Interface substitutions in a minibinder against the ASCC3 SEC63 domain

The binder covered a largely helical surface, hydrophobic in the middle and polar at the edges, on the SEC63 domain of Dictyostelium discoideum activating signal cointegrator 1 complex subunit 3 (ASCC3). All structures and outcomes were computed, with no affinity measurements behind them.

Target sequence: PMSMGKIASFYYLNYKTVQNFSDNIKRDSDIKTLLRVLSDAAEYSEFPVRHNEEILNQELNENLPIKIGNYEDSHTKVHLLLQAHFQRCPLPITDFTTDTKSALDQGIRILQAMIDVSFEYGYFATAIQVIRLLQMLVQGRWDYDSSLMTLPHINKDFAD

Starting binder sequence: SDEEIRELLEPAARPLAAAIASPNFDGVTSDFFDELLEIARENEDDEALREIFKRVFQEIIRDH

The predicted pose of the binder on its target:
């Protein structure tokens, strides 16, 4: 396989981030898996989770299709903010709007690295799904394929 | 053939470049990505086709 250090250097990413791609991206990864890999990037480890935000993260997740838990965690907050961005749902406080812009700015670069890793390992289908996720991030909307449509349906059934 | 596949892919990738360059553009449809995914799954072992996809999409994405 290609040197993970060269990819990390090209995109100015922590080596641990690219190593996590190698460990967790598979030959045919779905959008849910790839969103988790994105939000787990080391670049988000210092993302702020301020006093009282745990309850706000919990409330936000109730309205979003992918349930995640661990609402004190910075990576969870990023995951929720990205979902809210795709859902175009209102954010509970102004700090979350600023936080979302920060997450998006980093996210473009991280996704580009994920595309490179997927192609270098020969994971053709996964590379296409990462490109789809990049469009979702830039456009600020869910992409309505059969796998994404299934996620909201499953979550709503459990909520009822 | 490889050349016919390349000619098909390069025009189809241009809407993605436009979507990345402008958040207000409608972007590439779910149907387009579903078609690409089907091609990818059917041709997972085709190194030449994978390299064509890589070149086209990386150049478009990195230009923005």
């Amino acid at each position: 396989p290609m040197s993970m250090g060269k990819i990390a250097s090209f995109y100015y990413l922590n080596y641990k981030t690219v190593q996590n791609f190698s460990d967790n991206i598979k030959r045919d990864s779905d959008i849910k898996t790839l969103l988790r890999v994105l939000s787990d990037a080391a670049e988000y480890s210092e993302f702020p989770v301020r006093h009282n935000e745990e309850i706000l993260n919990q409330e936000l997740n109730e309205n979003l299709p992918i349930k995640i838990g661990n609402y004190e965690d910075s990576h969870t907050k990023v995951h929720l903010l990205l979902q809210a961005h795709f859902q175009r749902c209102p954010l509970p406080i102004t700090d979350f709007t600023t936080d979302t812009k920060s997450a998006l700015d980093q996210g473009i670069r991280i996704l580009q690295a994920m595309i490179d890793v997927s192609f270098e390992y020969g994971y053709f289908a996964t590379a296409i799904q990462v490109i789809r996720l990049l469009q979702m991030l830039v456009q600020g909307r869910w992409d309505y394929d059969s796998s994404l449509m299934t996620l909201p349906h499953i979550n709503k059934d459990f909520a009822d | 053939s490889d050349e016919e596949i390349r000619e098909l892919l390069e025009p189809a990738a241009r809407p993605l470049a436009a979507a990345i360059a402008s958040p207000n553009f409608d972007g590439v449809t779910s149907d387009f990505f579903d078609e690409l995914l089907e091609i990818a799954r059917e041709n997972e072992d085709d190194e030449a086709l994978r390299e064509i996809f890589k070149r086209v999409f990386q150049e478009i994405i990195r230009d923005h």

The 64-residue, three-helix binder served as the first reference. Each variant was built from and compared with the reference, replacing it only by ranking higher. Substituted positions always belong to the binder.

The first variant changed F to I at position 33, A to E at 48, R to F at 50 and R to A at 62. F33 had packed against target I131, R132 and Q135, R50 had touched target G122 and F124, and R62 had paired with target D116. The ranking held level. I33 kept only target R132, F50 added target F119 and A62 lost contact, so gains and losses may have cancelled.

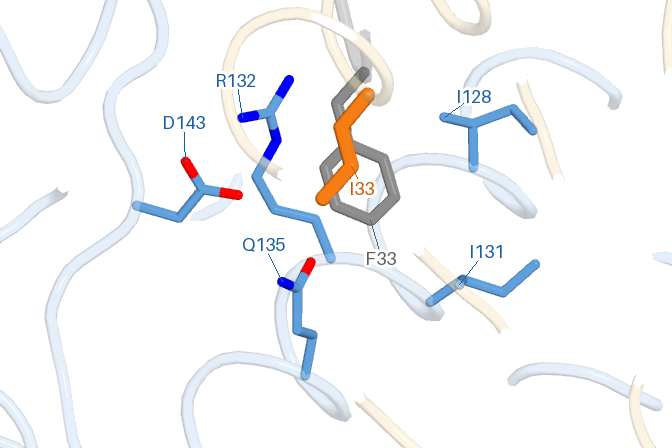
F to I at position 33 near target I131, R132 and Q135, with the old side chain gray, the new orange and the target blue. In every panel, a dashed line is a polar contact in that particular model; the text goes by what most predictions agree on, which may be fewer bonds.

The next variant made only F to I at position 33 and R to F at 50, where the old residues met target I131 and F124, respectively. It ranked lower. I33 again lost target I131 and Q135, which the wider reach of F50 apparently did not repay. The contacts did not explain why the previous variant escaped this penalty.

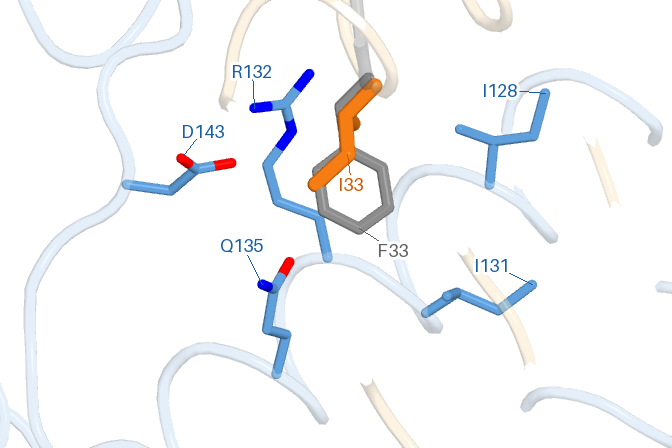
F to I at position 33 beside target I128, I131 and R132.

F to V at position 33 came with E to R at 44, F to Y at 57 and I to R at 61. Both phenylalanines had touched target I131, E44 had formed a salt bridge with target R27, and I61 had met target Q112. The calculation disfavored the variant. The pose shifted, neither V33 nor Y57 reached target I131, and R44 lay near target R27, suggesting lost packing and charge repulsion.

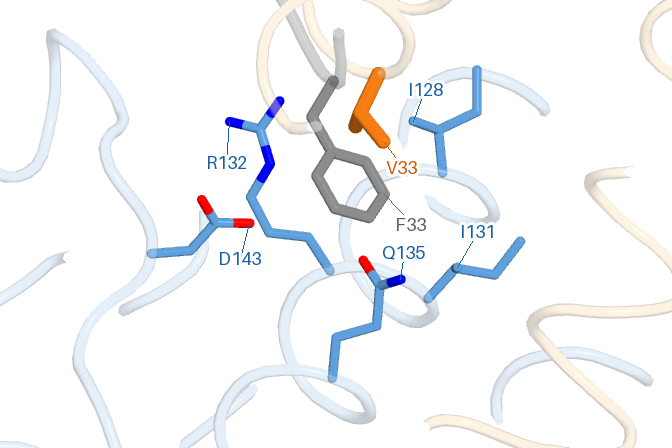
F to V at position 33 with target I131, R132 and Q135.

V to S at position 28 and S to K at 30 altered the approach to helix 2. The V28 backbone had hydrogen-bonded to target Q135, and S30 to target D143 and Y144. This variant ranked higher and became the reference. Both new residues only grazed the target, but binder T29 gained hydrogen bonds to target Q135 and D143, so the benefit may have been indirect.

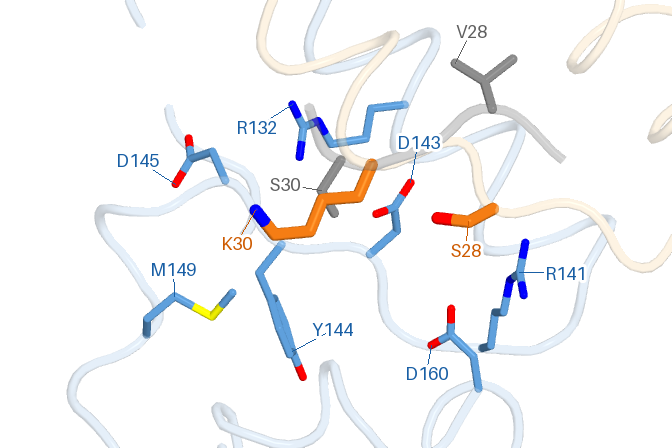
V to S at position 28 and S to K at 30 near target R141, D143 and Y144.

Those lightly engaged sites changed again, S to V at position 28 and K to D at 30, alongside L to A at 49 and K to R at 54. L49 had rested on target F124, and K54 on target F119. The modelled interaction became much stronger, and all four substitutions were carried forward. In a shifted pose, D30 formed a salt bridge with target R141 despite nearby target D143, and V28 regained its backbone bond. A49 lost contact and R54 moved to target F124. The charge pairing plausibly helped, although it was not tested alone.

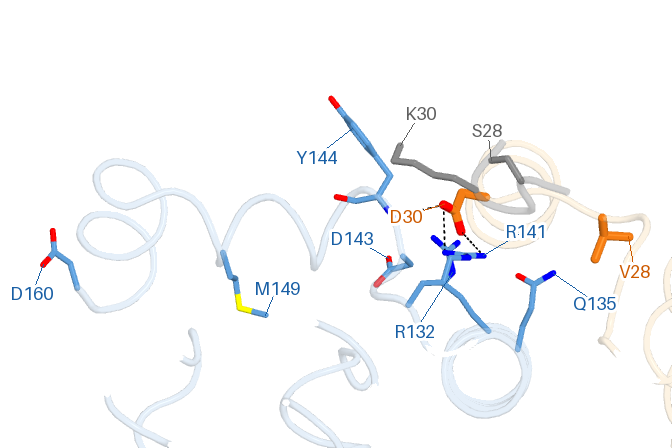
S to V at position 28 and K to D at 30 near target Q135, R141 and D143.

I to V at position 20 and F to L at 32, neither previously in steady contact, accompanied F to I at 33 and R to F at 50. F33 had covered target I128, I131 and R132, while R50 had touched target F124 and sat near target R27. The variant outperformed the reference in silico and replaced it. V20 nestled against target I115, I131 and L134, I33 met target R132 and Q135, and F50 kept target F124. The new helix 1 packing or relief of repulsion from target R27 may explain why the previously disfavored pair at 33 and 50 was now accommodated.

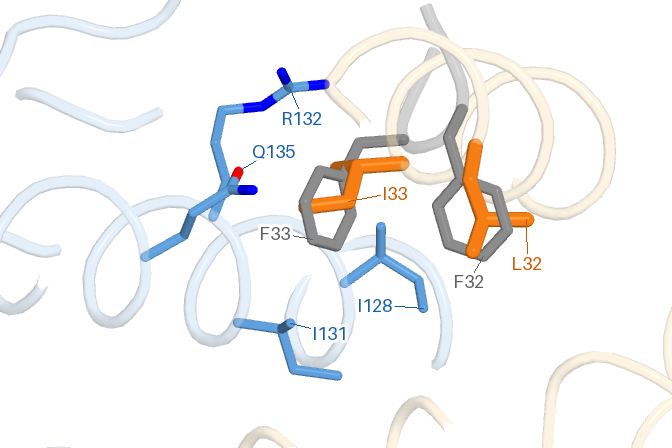
F to L at position 32 and F to I at 33 with target I128, I131, R132 and Q135.

Another variant combined L to V at position 37, A to F at 40, E to Q at 47 and R to H at 62. L37 and A40 had shared target A125, and R62 had bridged target D116 and E120. The predicted effect was negative. F40 and Q47 added contacts, but the shorter V37 lost target A125 and H62 kept neither salt bridge, losses that probably weighed more.

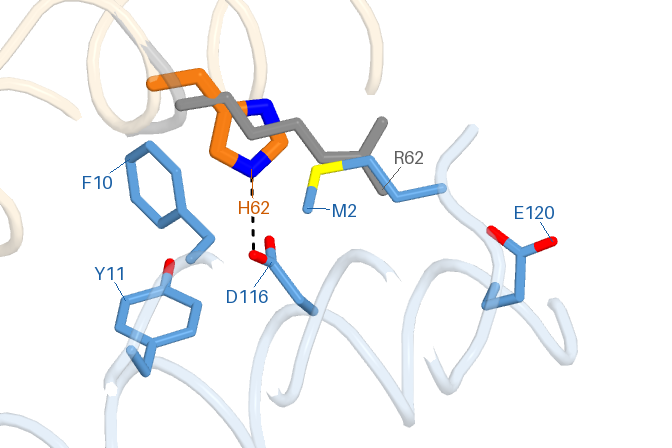
R to H at position 62 among target M2, F10, D116 and E120.

L to F at position 8, A to G at 17, P to Q at 23 and I to V at 61 followed. Only P23 had been firmly engaged, against target I108 and V138. The ranking scarcely moved. Q23 retained target I108 and the others made no steady contact, consistent with peripheral roles.

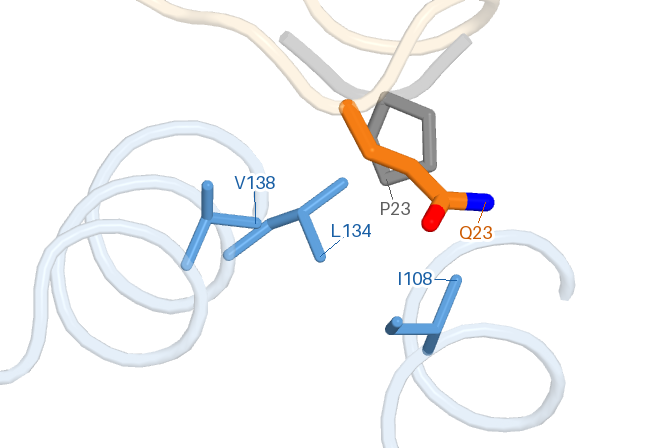
P to Q at position 23 near target I108, L134 and V138.

P to A at position 11, A to E at 48, R to K at 54 and I to V at 61 involved one firm contact, between R54 and target F119. The predicted effect was neutral. K54 preserved that packing, presumably through its similarly long aliphatic stem, and added a salt bridge to target E120 without evident net benefit.

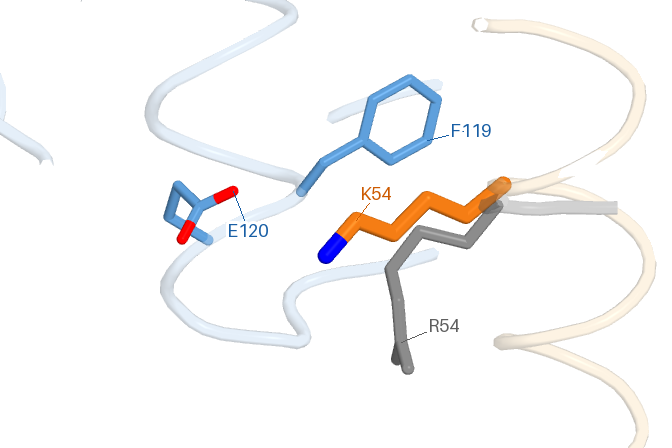
R to K at position 54 beside target F119 and E120.

Next came S to G at position 1, P to G at 23, I to V at 61 and R to A at 62. P23 had touched target I108 and V138, and R62 had paired with target D116 and E120. The calculation showed no clear preference. G23 only brushed target V138 and A62 made no steady contact, suggesting that those salt bridges were dispensable and casting doubt on their part in the earlier H62 result.

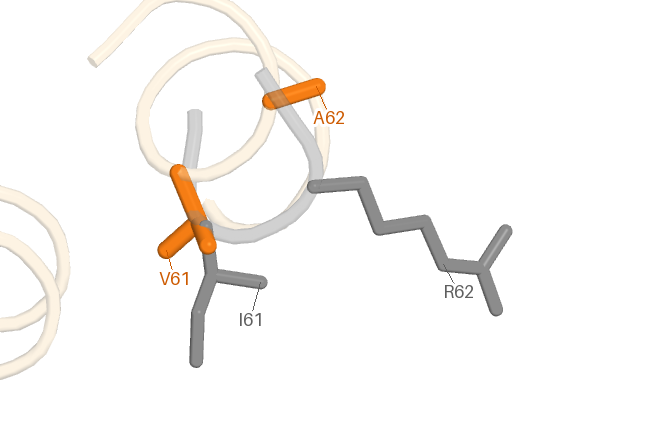
I to V at position 61 and R to A at 62, with the old binder overlaid on the new pose.

A to G at position 12 and A to G at 17 replaced two helix 1 residues without steady target contacts. The variant ranked far lower. The pose moved, the G17 backbone bonded to target Q112 and D116, and binder L16 left target I131. Since G17 had been tolerated earlier, G12 or the two flexible glycines together may have destabilized the helix.

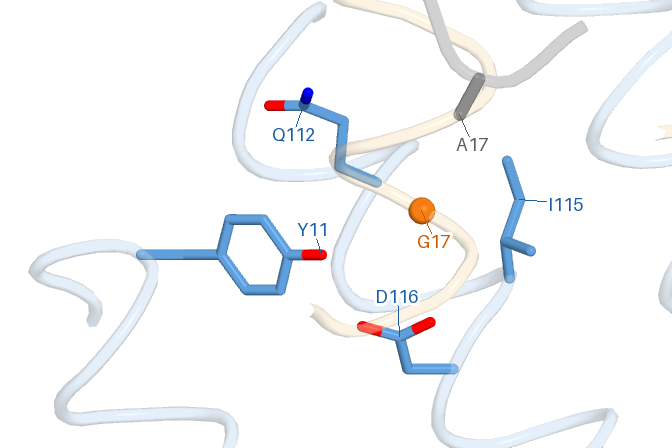
A to G at position 17 near target Q112, I115 and D116, with the binders overlaid.

D to E at position 30 was combined with F to W at 50, R to I at 54 and Q to K at 58. D30 had paired with target R141, F50 and R54 had covered target F124 and F119, and Q58 had hydrogen-bonded to target D116 and E120. The modelled interaction weakened. W50 spread across target F119, F124 and I128, and K58 paired with target D116, but the pose shifted. Losing the target R141 salt bridge and the Q58 hydrogen bonds possibly outweighed these gains.

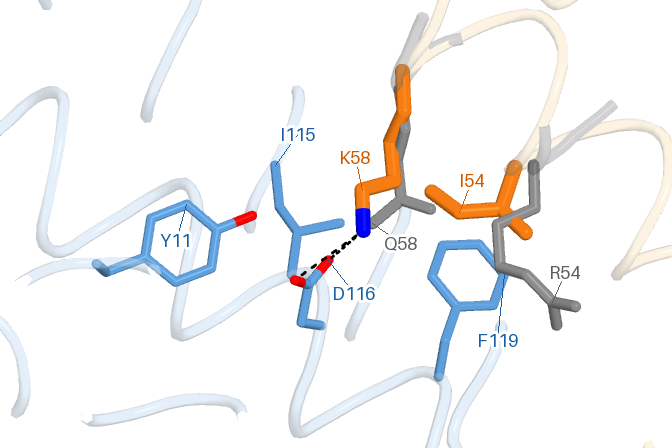
R to I at position 54 and Q to K at 58 near target D116 and F119, with the binders overlaid.

A further variant carried F to W at position 50, R to Q at 54, F to V at 57 and H to W at 64. F50 had touched target F124, R54 target F119, and F57 target I115, F119 and I131. It underperformed sharply in silico. Both tryptophans added contacts and Q54 bonded to target E120, but V57 reached only target F119. Removing a central aromatic ring was a likely, though unisolated, cause.

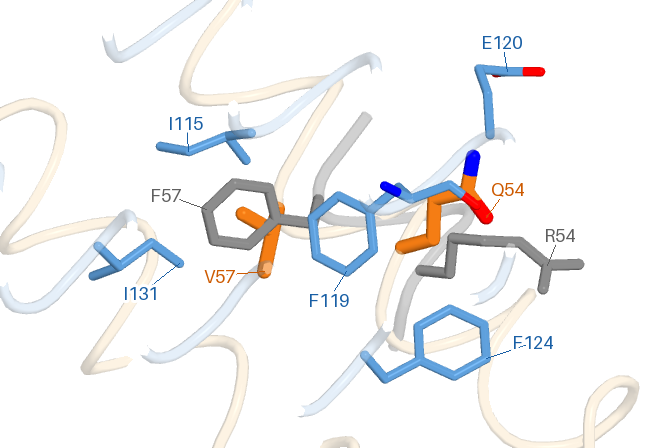
R to Q at position 54 and F to V at 57 with target I115, F119, E120 and I131.

P to I at position 15 and N to H at 43 affected helical residues off the interface. The ranking was essentially unchanged, probably because neither replacement engaged the target. Binder V20 lost several contacts here too, so those alone seemed a poor guide to outcome.

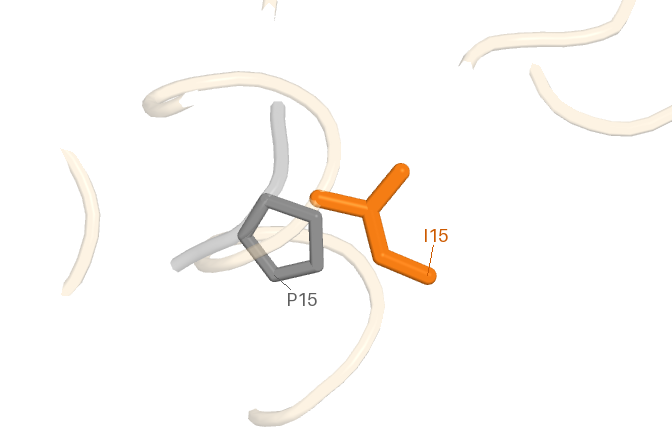
P to I at position 15.

L to Y at position 9, F to Q at 25, F to K at 53 and R to L at 62 were tested together. L9 and F53 had touched target F124, F25 had lain across target I131, L134, Q135 and V138, and R62 had bridged target D116 and E120. The calculation strongly disfavored this variant. No reliable pose emerged, so contacts could not be assigned, but placing polar or charged groups against hydrophobic surface was a plausible cause.

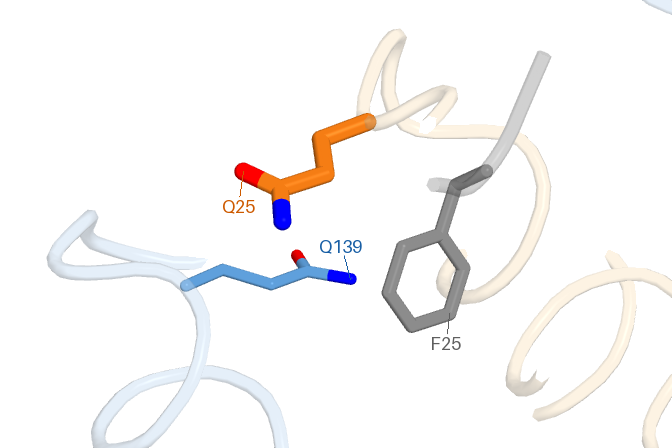
F to Q at position 25 near target Q139, with the binders overlaid.

Two loop substitutions, V to H at position 28 and E to D at 44, changed residues that had bonded to target Q135 and R27, respectively. The predicted effect was strongly negative. In an altered pose, H28 bonded to target Q139 instead and D44 made no steady contact. Aspartate may have been too short for the salt bridge, although the rearranged loop around H28 could also have contributed.

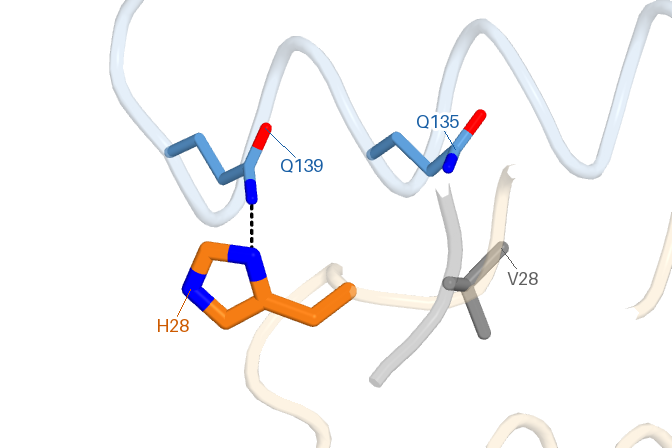
V to H at position 28 beside target Q135 and Q139.

D to N at position 30 and R to A at 62 replaced the salt-bridge partners of target R141 and of target D116 and E120. The modelled interaction became much weaker. N30 formed only hydrogen bonds, to target R141 and D143, and A62 lost contact. Because A62 had appeared in two neutral variants, the missing charge at position 30 was the likelier cause, alone or in combination.

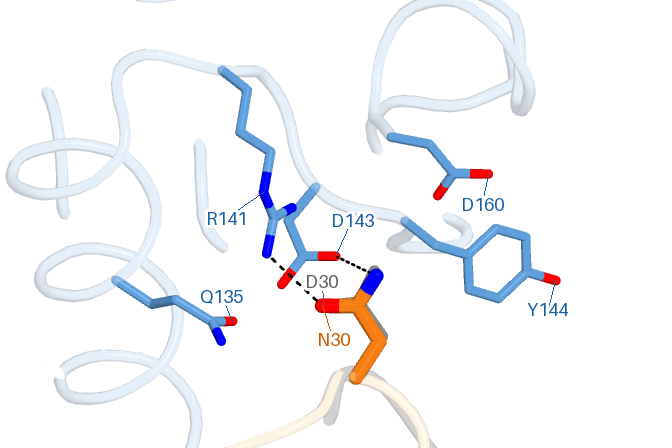
D to N at position 30 among target R141, D143 and Y144.

The best design was the sixth variant, which ranked far higher than the start and had a confidently predicted interface. It differed by V20, D30, L32, I33, A49, F50 and R54.

Final binder sequence: SDEEIRELLEPAARPLAAAVASPNFDGVTDDLIDELLEIARENEDDEAAFEIFRRVFQEIIRDH

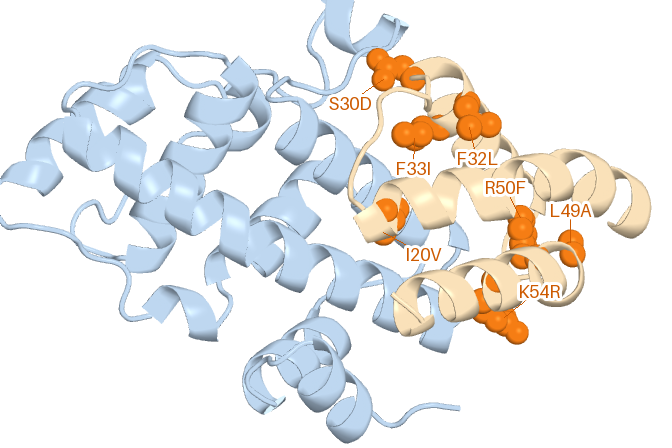
The final complex, with the target pale blue, the binder pale orange and side chains that differ from the start as orange spheres.

Overall, the predictions favored broad hydrophobic coverage: aromatic binder residues at 25, 53 and 57 over target I115, F119, F124, I131 and L134, supported by aliphatic residues at 9, 16, 20, 36 and 37. At the rim, they favored aspartate at 30 facing target R141 and glutamate at 44 facing target R27, with V28 and Q58 supplying hydrogen bonds. Binder D34 and R41 paired with target R132 and D28 but were never varied, while positions 23, 61 and 62 tolerated some changes. Although substitutions always came in groups, the predictions argued against polar or small replacements for the central aromatics, paired glycines in helix 1, and altering the charge or length of the acids at 30 and 44.